Researcher: The target is the ECF-subfamily RNA polymerase sigma-24 subunit of Hallella multisaccharivorax.

Target sequence: MTEERLIANLRKGRQSALSEIYDLYAQELLVFCFSYTKSKQDAEEVVQDSFLRLWEMRSSIRSDHSLKSLLFKIAKNRVIDLFRSNLNSKIFADYLLFQQSDAVNESADMDYDGYRLLVDKVLMKLPPSQREIVRLSDFDGLNNSQIAQKLNITEKTVRNQLSAGNQLFYKLLKNALKFLCFIFSLSLG

Starting binder: MSEKYRKKKEILLRRLERILDILENPPENSPRAGGFSQNDILFMIYFIIELWEKVEKEEKEEEQ

The predicted pose of the binder on its target:
């Protein structure tokens, strides 16, 4: 079995090619991702996302590419993005983008399941159609074309609903933050 | 409230207020609030809430 055959079948949209590539590389990729994330759950997510990304870009893959090198590059970039978006990791806490290093010098042992439940609660305040599109875009990382295909709607509809949903989501965040700041300030007296 | 825990809470409140300021006064020409995704912002809020609750739990335990 050659990578050239796998690339050709992948470019043709043969899902069996993706399965073969998964069987060849998934375990090695998982070990690689874990060495950075230090979390089996995060590493498993990165592995799955990397294969999905490979499938999405299948028509752009050149026949002279190394599949292994491309797949690991995708995974490495995803790990870097995960660090930037993940507040619960010790690394992200040190990476905070607020440019202020006032130290509450604490590591947080936060439960990702608890965070995911909070995300779901906030999203439930959006209208159903906007909720699904905002979740797919800003929390699951799909682009507008992918969302349109998944939901069987036009990209124009995705853009319009996402714009409305994001505006409402930011308004809900601002209102919640104002309330939290007020409550916390009262607790300080 | 002990000064140790008051200082920790004040830092957490300032971080929360910083996030609010970014949302209310986003940089011009930014497609997002300060370049952060909604997932990033919500996770930062959740993180501050969890740290605040941890500080309150520690304070209560020391009072006993």
């Amino acid at each position: 079995m050659t990578e050239e055959r796998l690339i050709a079948n992948l470019r043709k949209g043969r899902q069996s090619a993706l399965s073969e590539i998964y069987d060849l590389y998934a375990q090695e990729l998982l070990v690689f991702c874990f060495s950075y994330t230090k979390s089996k759950q995060d590493a498993e997510e990165v592995v799955q996302d990397s294969f999905l990304r490979l499938w999405e870009m299948r028509s752009s893959i050149r026949s002279d590419h190394s599949l292994k090198s491309l797949l690991f590059k995708i995974a490495k970039n995803r790990v870097i993005d995960l660090f930037r978006s993940n507040l619960n990791s010790k690394i992200f806490a040190d990476y905070l983008l607020f440019q202020q290093s006032d130290a509450v010098n604490e590591s947080a042992d936060m439960d990702y399941d608890g965070y995911r439940l909070l995300v779901d609660k906030v999203l439930m305040k959006l209208p159903p159609s906007q909720r699904e599109i905002v979740r797919l875009s800003d929390f699951d990382g799909l682009n507008n074309s992918q969302i349109a295909q998944k939901l069987n709607i036009t990209e124009k509809t995705v853009r319009n609903q996402l714009s409305a949903g994001n505006q409402l989501f930011y308004k809900l965040l601002k209102n919640a933050l104002k309330f939290l700041c007020f409550i916390f300030s009262l607790s300080l007296g | 409230m002990s000064e140790k825990y008051r200082k920790k809470k004040e830092i957490l409140l300032r971080r929360l207020e910083r996030i609010l300021d970014i949302l209310e006064n986003p940089p011009e020409n930014s497609p997002r609030a300060g370049g952060f995704s909604q997932n990033d912002i919500l996770f930062m809020i959740y993180f501050i809430i969890e740290l605040w609750e941890k500080v309150e739990k520690e304070e209560k335990e020391e009072e006993q």

Modeller: All structures and outcomes here come from computational prediction, not from measurement.

Researcher: In the first trial, would L12→F, A33→K and I41→L in the binder be a gain or a loss?

Modeller: Neither one, by prediction. Binder F12 reaches target F98, but L41 only grazes target L173, which I41 rests against, and K33 finds no lasting partner. These changes may offset each other. The starting design remains the reference, the best so far.

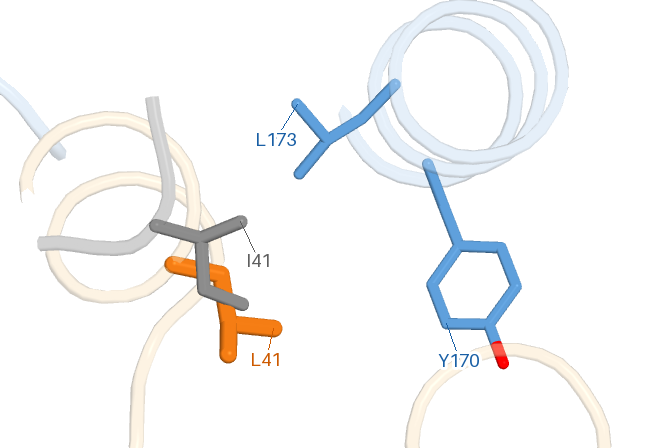
I41→L near target Y170 and L173, with the old side chain gray, the new one orange and target residues blue. Dashes in these pictures mark polar contacts in a single prediction; the text follows the consensus of the predictions, so the two can differ.

Researcher: Do I11→L and L13→F tend to improve or spoil binding?

Modeller: They tend to spoil it in the model. In the binder's first helix, L11 meets target Y95 and F98, while F13 adds target F184 to the leucine's partners C181, S185 and L188. The binder shifts, perhaps to accommodate the ring, but the added contacts don't explain the loss.

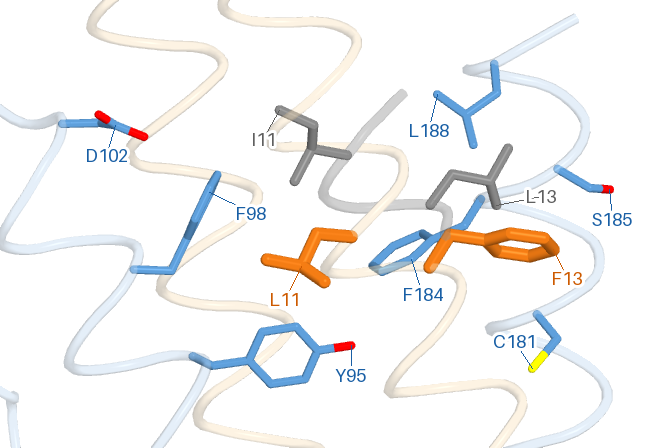
L13→F and I11→L with target Y95, F98, C181, F184, S185 and L188.

Researcher: Do L23→I, F43→Q and E50→M weaken binding?

Modeller: No, predicted binding looks unaffected, so the reference stands. Binder I23 keeps the leucine's partners, and M50 has no stable contact. Binder Q43 gives up target M110, keeps Y115 and hydrogen-bonds to R84, so a polar contact may compensate for a hydrophobic one.

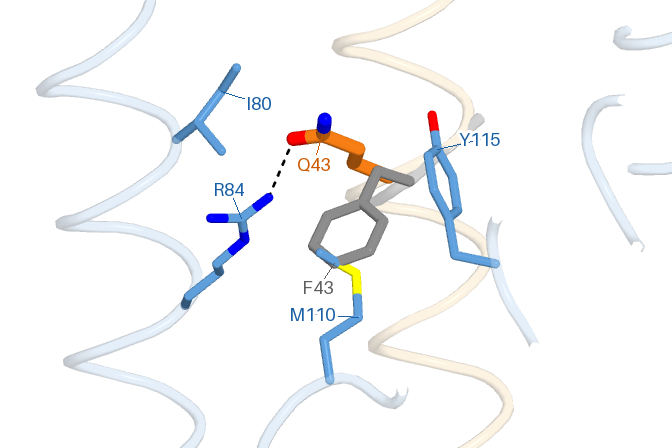
F43→Q with target R84, M110 and Y115, the old binder overlaid on the new pose.

Researcher: Is the variant with P26→R and L51→E a weaker or stronger partner?

Modeller: Much stronger, the prediction says, and it becomes the reference. Neither original residue holds a steady contact. Now binder R26 lies against target Y170, and the same loop gains hydrogen bonds from N29 to target Q167 and from the P31 backbone to Y170. Binder E51 touches target F98, though near the like charge of D102. Anchoring the loop is a plausible explanation, but neither substitution is tested alone.

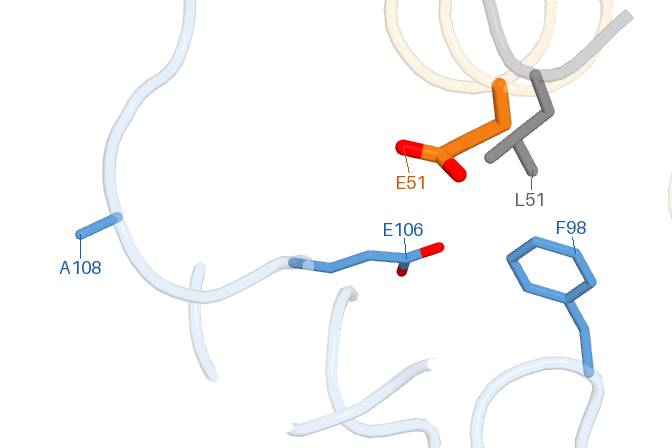
L51→E with target F98, E106 and A108.

Researcher: Would the binder bind better or worse after L16→R and F36→V?

Modeller: Far worse, by prediction, with no reliable placement on the target. In the reference, binder L16 sits among target L177, L180, C181 and F184, whereas binder F36 only brushes target Y170. Putting a charge into that hydrophobic patch is the likelier cause.

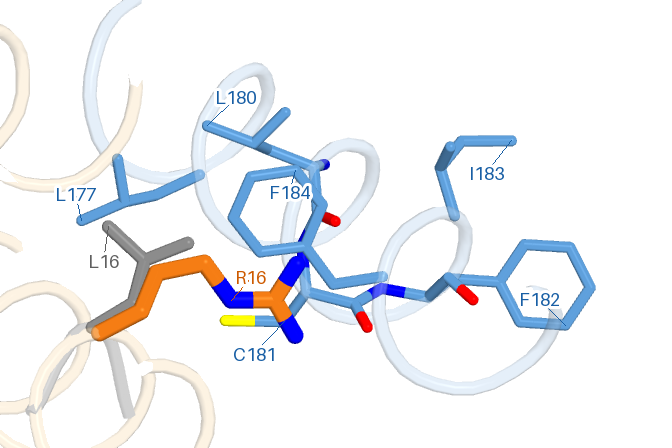
L16→R overlaid on the earlier pose, with target L177, L180, C181 and F184.

Researcher: True or false: R18→E, E28→K and A33→G would boost affinity.

Modeller: False; predicted affinity goes down. Binder position 18 trades target I91 for K38, while K28 and G33 hold no contact. The binder moves, and its N29 and P31 lose their hydrogen bonds, although R26 gains one to target Y170. Glycine may loosen the loop.

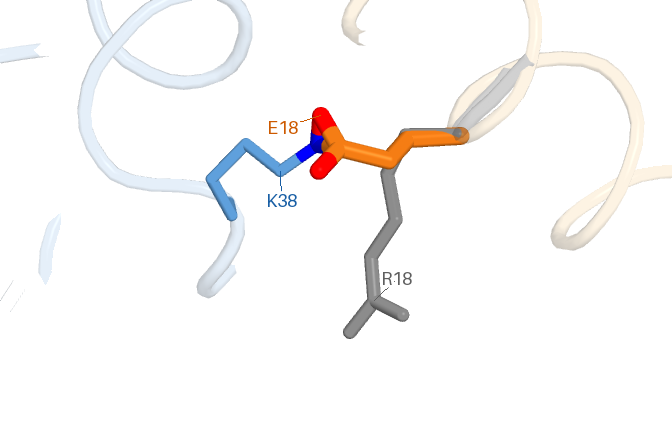
R18→E with target K38, the old binder overlaid on the new pose.

Researcher: Would K8→Y, L16→Y and R32→Y be a gain or a loss?

Modeller: A large predicted loss, again without a trustworthy pose. Binder K8 and R32 scarcely touch the target in the reference, so suspicion falls on L16. Its hydrophobic site may suit neither arginine nor a bulky, hydroxyl-bearing ring.

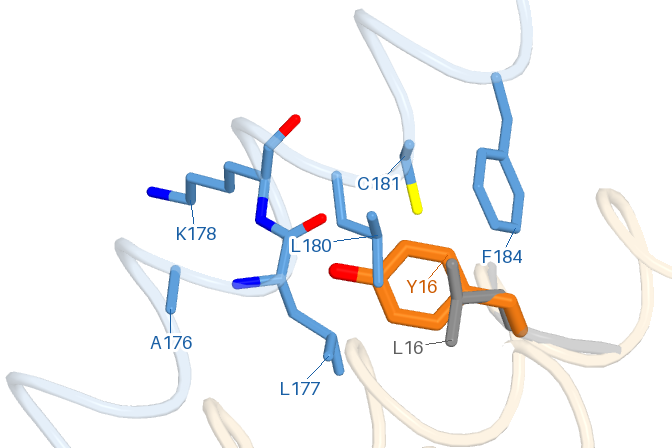
L16→Y overlaid on the earlier pose, with target L177, L180, C181 and F184.

Researcher: Do E17→L and L42→F improve binding or spoil it?

Modeller: They spoil it badly in the model. Binder L17 makes firmer contact with target C181. In the second helix, binder L42 touches target V119, F139, F169 and L173; F42 keeps only V119 of those and turns to Y115, L118 and V122. The ring may not fit where leucine does.

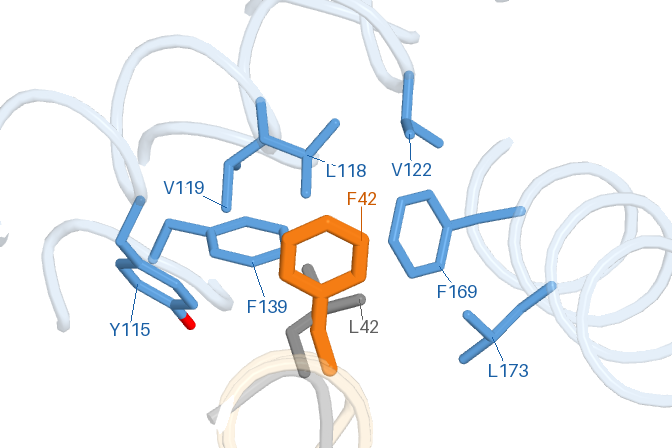
L42→F with target Y115, L118, V119, V122, F139, F169 and L173.

Researcher: Do I19→L, R26→G and F47→D weaken binding?

Modeller: Yes, greatly, as predicted. Binder L19 still meets target L177, but G26 loses target Y170, and D47 exchanges hydrophobic contact with target M110 for a glancing one with R84. The binder's N29 and P31 hydrogen bonds also go. Damage to either the loop or the M110 contact could be responsible.

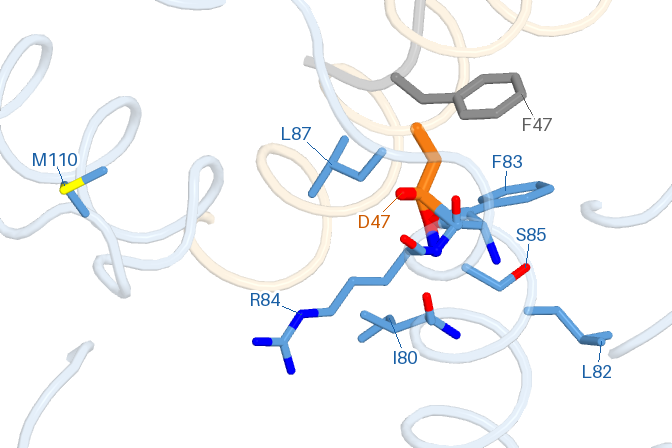
F47→D with target I80, R84 and M110.

Researcher: Is the variant with D21→E, Q38→I and I49→L a weaker or stronger partner?

Modeller: Stronger, it appears from the prediction, and it is the new reference. Binder I38 gives up the glutamine's hydrogen bond to target N166 and its contact with D138, but lies against F139, N166, F169 and Y170. That largely aromatic site plausibly suits a compact hydrophobic residue. Binder L49 adds target F184 to L180, and position 21 stays out of contact. The credit can't be divided.

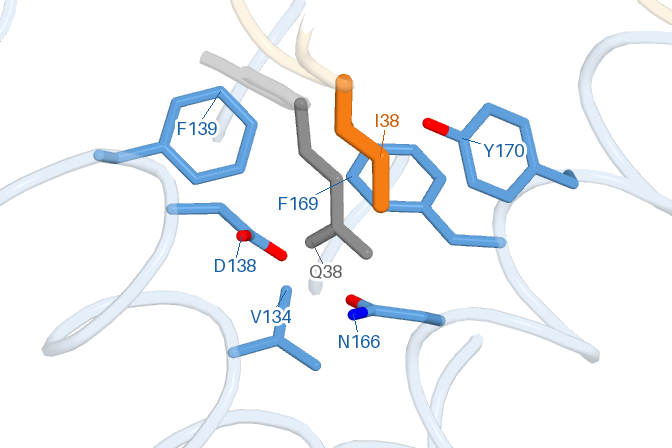
Q38→I with target D138, F139, N166, F169 and Y170.

Researcher: Would it bind better or worse after L20→E and R26→G?

Modeller: Much worse, in the model. Binder L20 rests against target K174, L177 and K178, probably using the lysines' hydrocarbon stems. E20 hardly reaches that surface, despite its complementary charge, and binder G26 again loses target Y170.

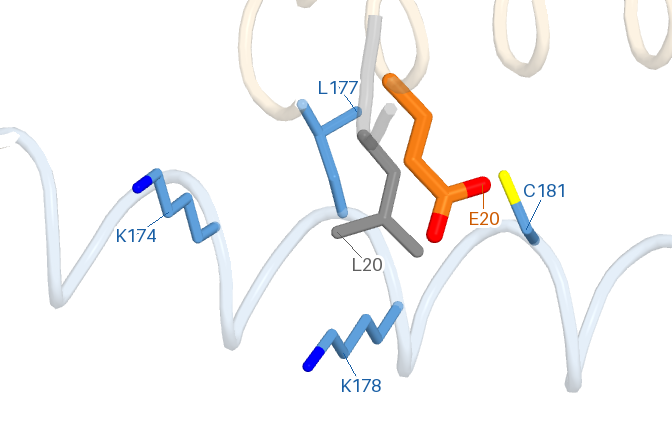
L20→E with target K174, L177, K178 and C181.

Researcher: True or false: L20→T and N29→E would boost affinity.

Modeller: False; computed affinity falls. Binder T20 only skims target L177, K178 and C181, and position 29 just grazes target Q167 either way. Binder E24 gains a salt bridge to target K178, which apparently doesn't make up for the lost leucine packing.

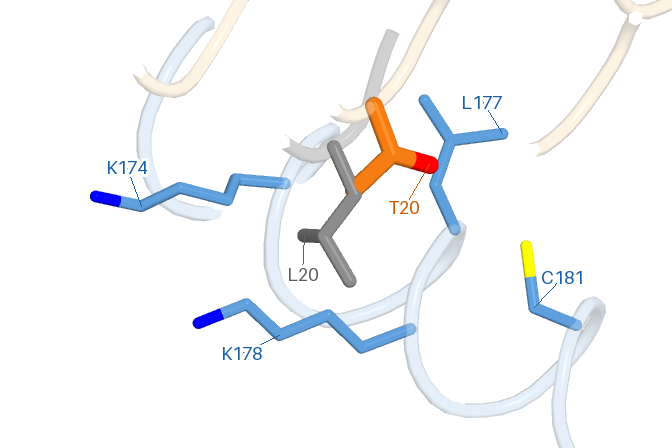
L20→T with target K174, L177, K178 and C181.

Researcher: Would L20→V and R26→G be a gain or a loss?

Modeller: A large loss, by prediction. Binder V20 keeps target L177 and K178 but misses K174. The binder's loop loses both the R26 contact and the P31 hydrogen bond with target Y170. Every variant with G26 fares far worse, while the T20 variant, which keeps R26, loses less, suggesting that the arginine matters.

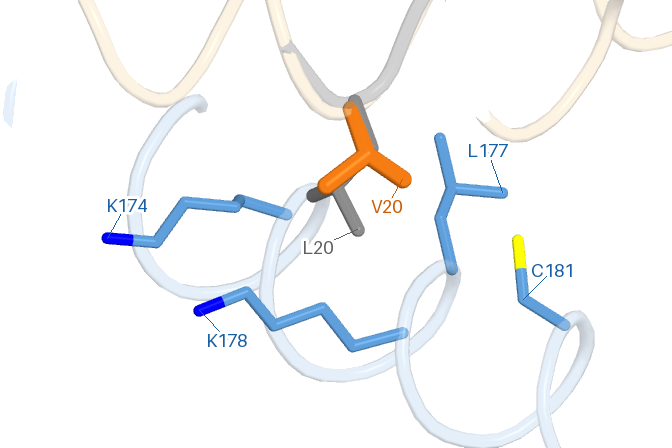
L20→V with target K174, L177 and K178, the old binder overlaid on the new pose.

Researcher: Do F36→M and I38→Y tend to improve or spoil binding?

Modeller: They are predicted to spoil it severely. Binder position 36 stays marginal. Binder Y38 reaches target V134 and hydrogen-bonds to D138, N166 and Y170, yet the pose moves, parting binder L23 from target L177 and binder L42 from target F139. The larger ring may gain its contacts at its neighbours' expense.

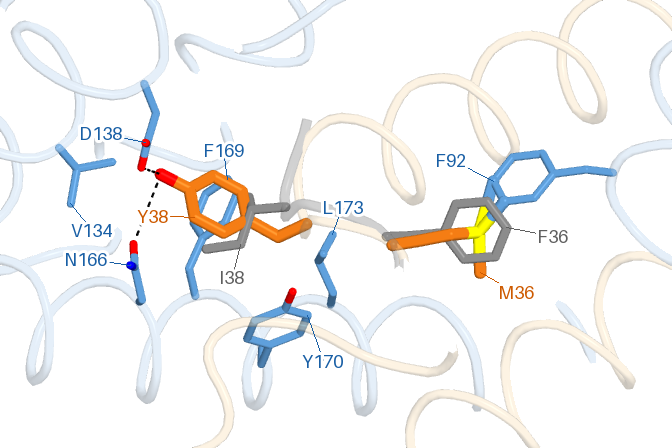
I38→Y and F36→M with target V134, D138, N166, F169 and Y170.

Researcher: Do I38→M, M44→L and E56→R weaken binding?

Modeller: Yes, they are expected to. Binder M38 extends to target V134 and D138, L44 picks up target Y95, and R56 loses a faint touch on target S187. The pose shifts, and binder A33 leaves target Y170. As with tyrosine, longer reach at position 38 brings no evident benefit.

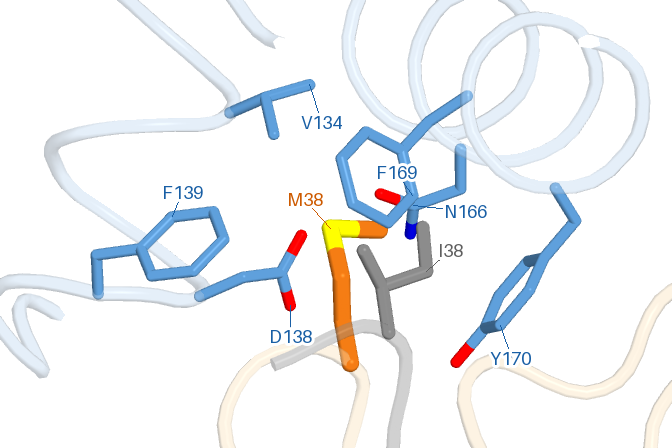
I38→M with target V134, D138, F139, N166, F169 and Y170.

Researcher: Is the variant with R26→I, P31→H and E50→V a weaker or stronger partner?

Modeller: Weaker, the model suggests. Binder I26 still touches target Y170, H31 keeps the backbone hydrogen bond to it, and position 50 stays free. The binder shifts, with its E24 leaving target K174 and its A33 leaving Y170. Losing proline's rigidity may matter, but the contacts give no clear cause.

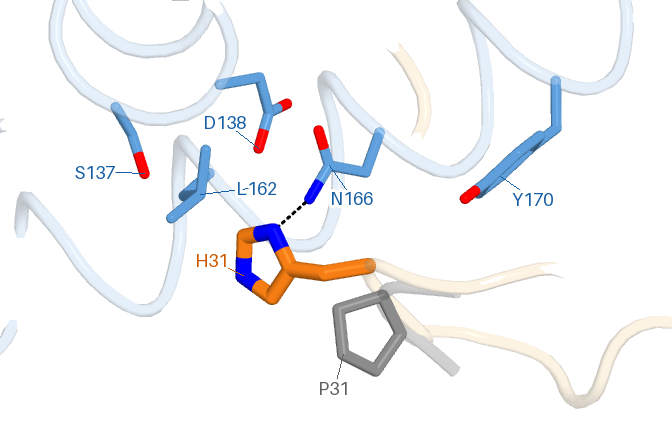
P31→H with target D138, N166 and Y170, the old binder overlaid on the new pose.

Researcher: Would it bind better or worse after E24→D and S37→M?

Modeller: Worse, according to the prediction. Binder D24 forms a salt bridge with target K174, where the glutamate simply rests against it, and binder M37 only brushes target D138 and Y170. The pose moves, but these contacts don't account for the loss.

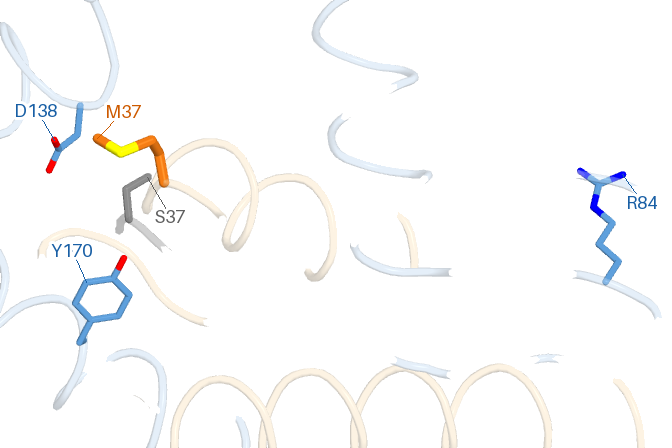
S37→M with target R84, D138 and Y170.

Researcher: Which design is best overall?

Modeller: The one carrying D21→E, P26→R, Q38→I, I49→L and L51→E. It is predicted to bind far better than the starting design, with a confidently modelled interface.

Final binder: MSEKYRKKKEILLRRLERILEILENRPENSPRAGGFSINDILFMIYFILEEWEKVEKEEKEEEQ

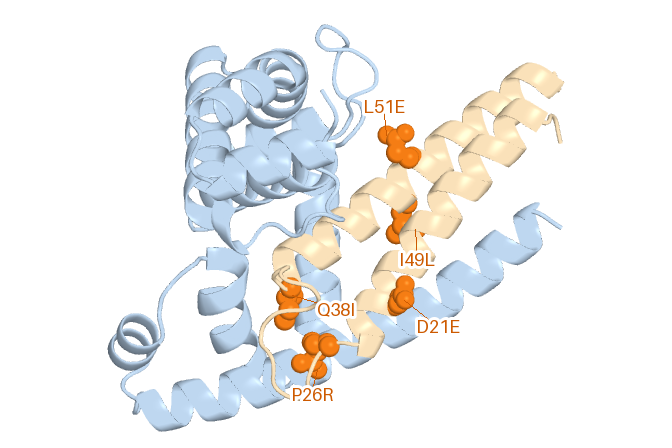
The final complex, with the target pale blue, the binder pale orange and side chains that differ from the start as orange spheres.

Researcher: What does this target want from a binder?

Modeller: The predictions favor a mostly hydrophobic face along the target helix running from Y170 to L188. Leucines at binder positions 13, 16, 20 and 49 supply it, with W52 against target F184 and S187, and leucine or isoleucine at 23. In the binder's second helix, they favor compact I38 by target F139, F169 and Y170, L42 by target V119, and aromatic Y46 and F47 by target M110, with binder N39 hydrogen-bonding to target Y115. In the binder's loop, they favor R26 and the P31 backbone holding target Y170.

Since substitutions come in groups, the cautions are inferences. The predictions disfavor charge or bulk at binder position 16, shorter or polar residues at 20, glycine at 26, aspartate at 47, and aromatic rings at 13, 38 and 42. Extra hydrogen bonds or salt bridges are not favored when they come at the cost of existing packing.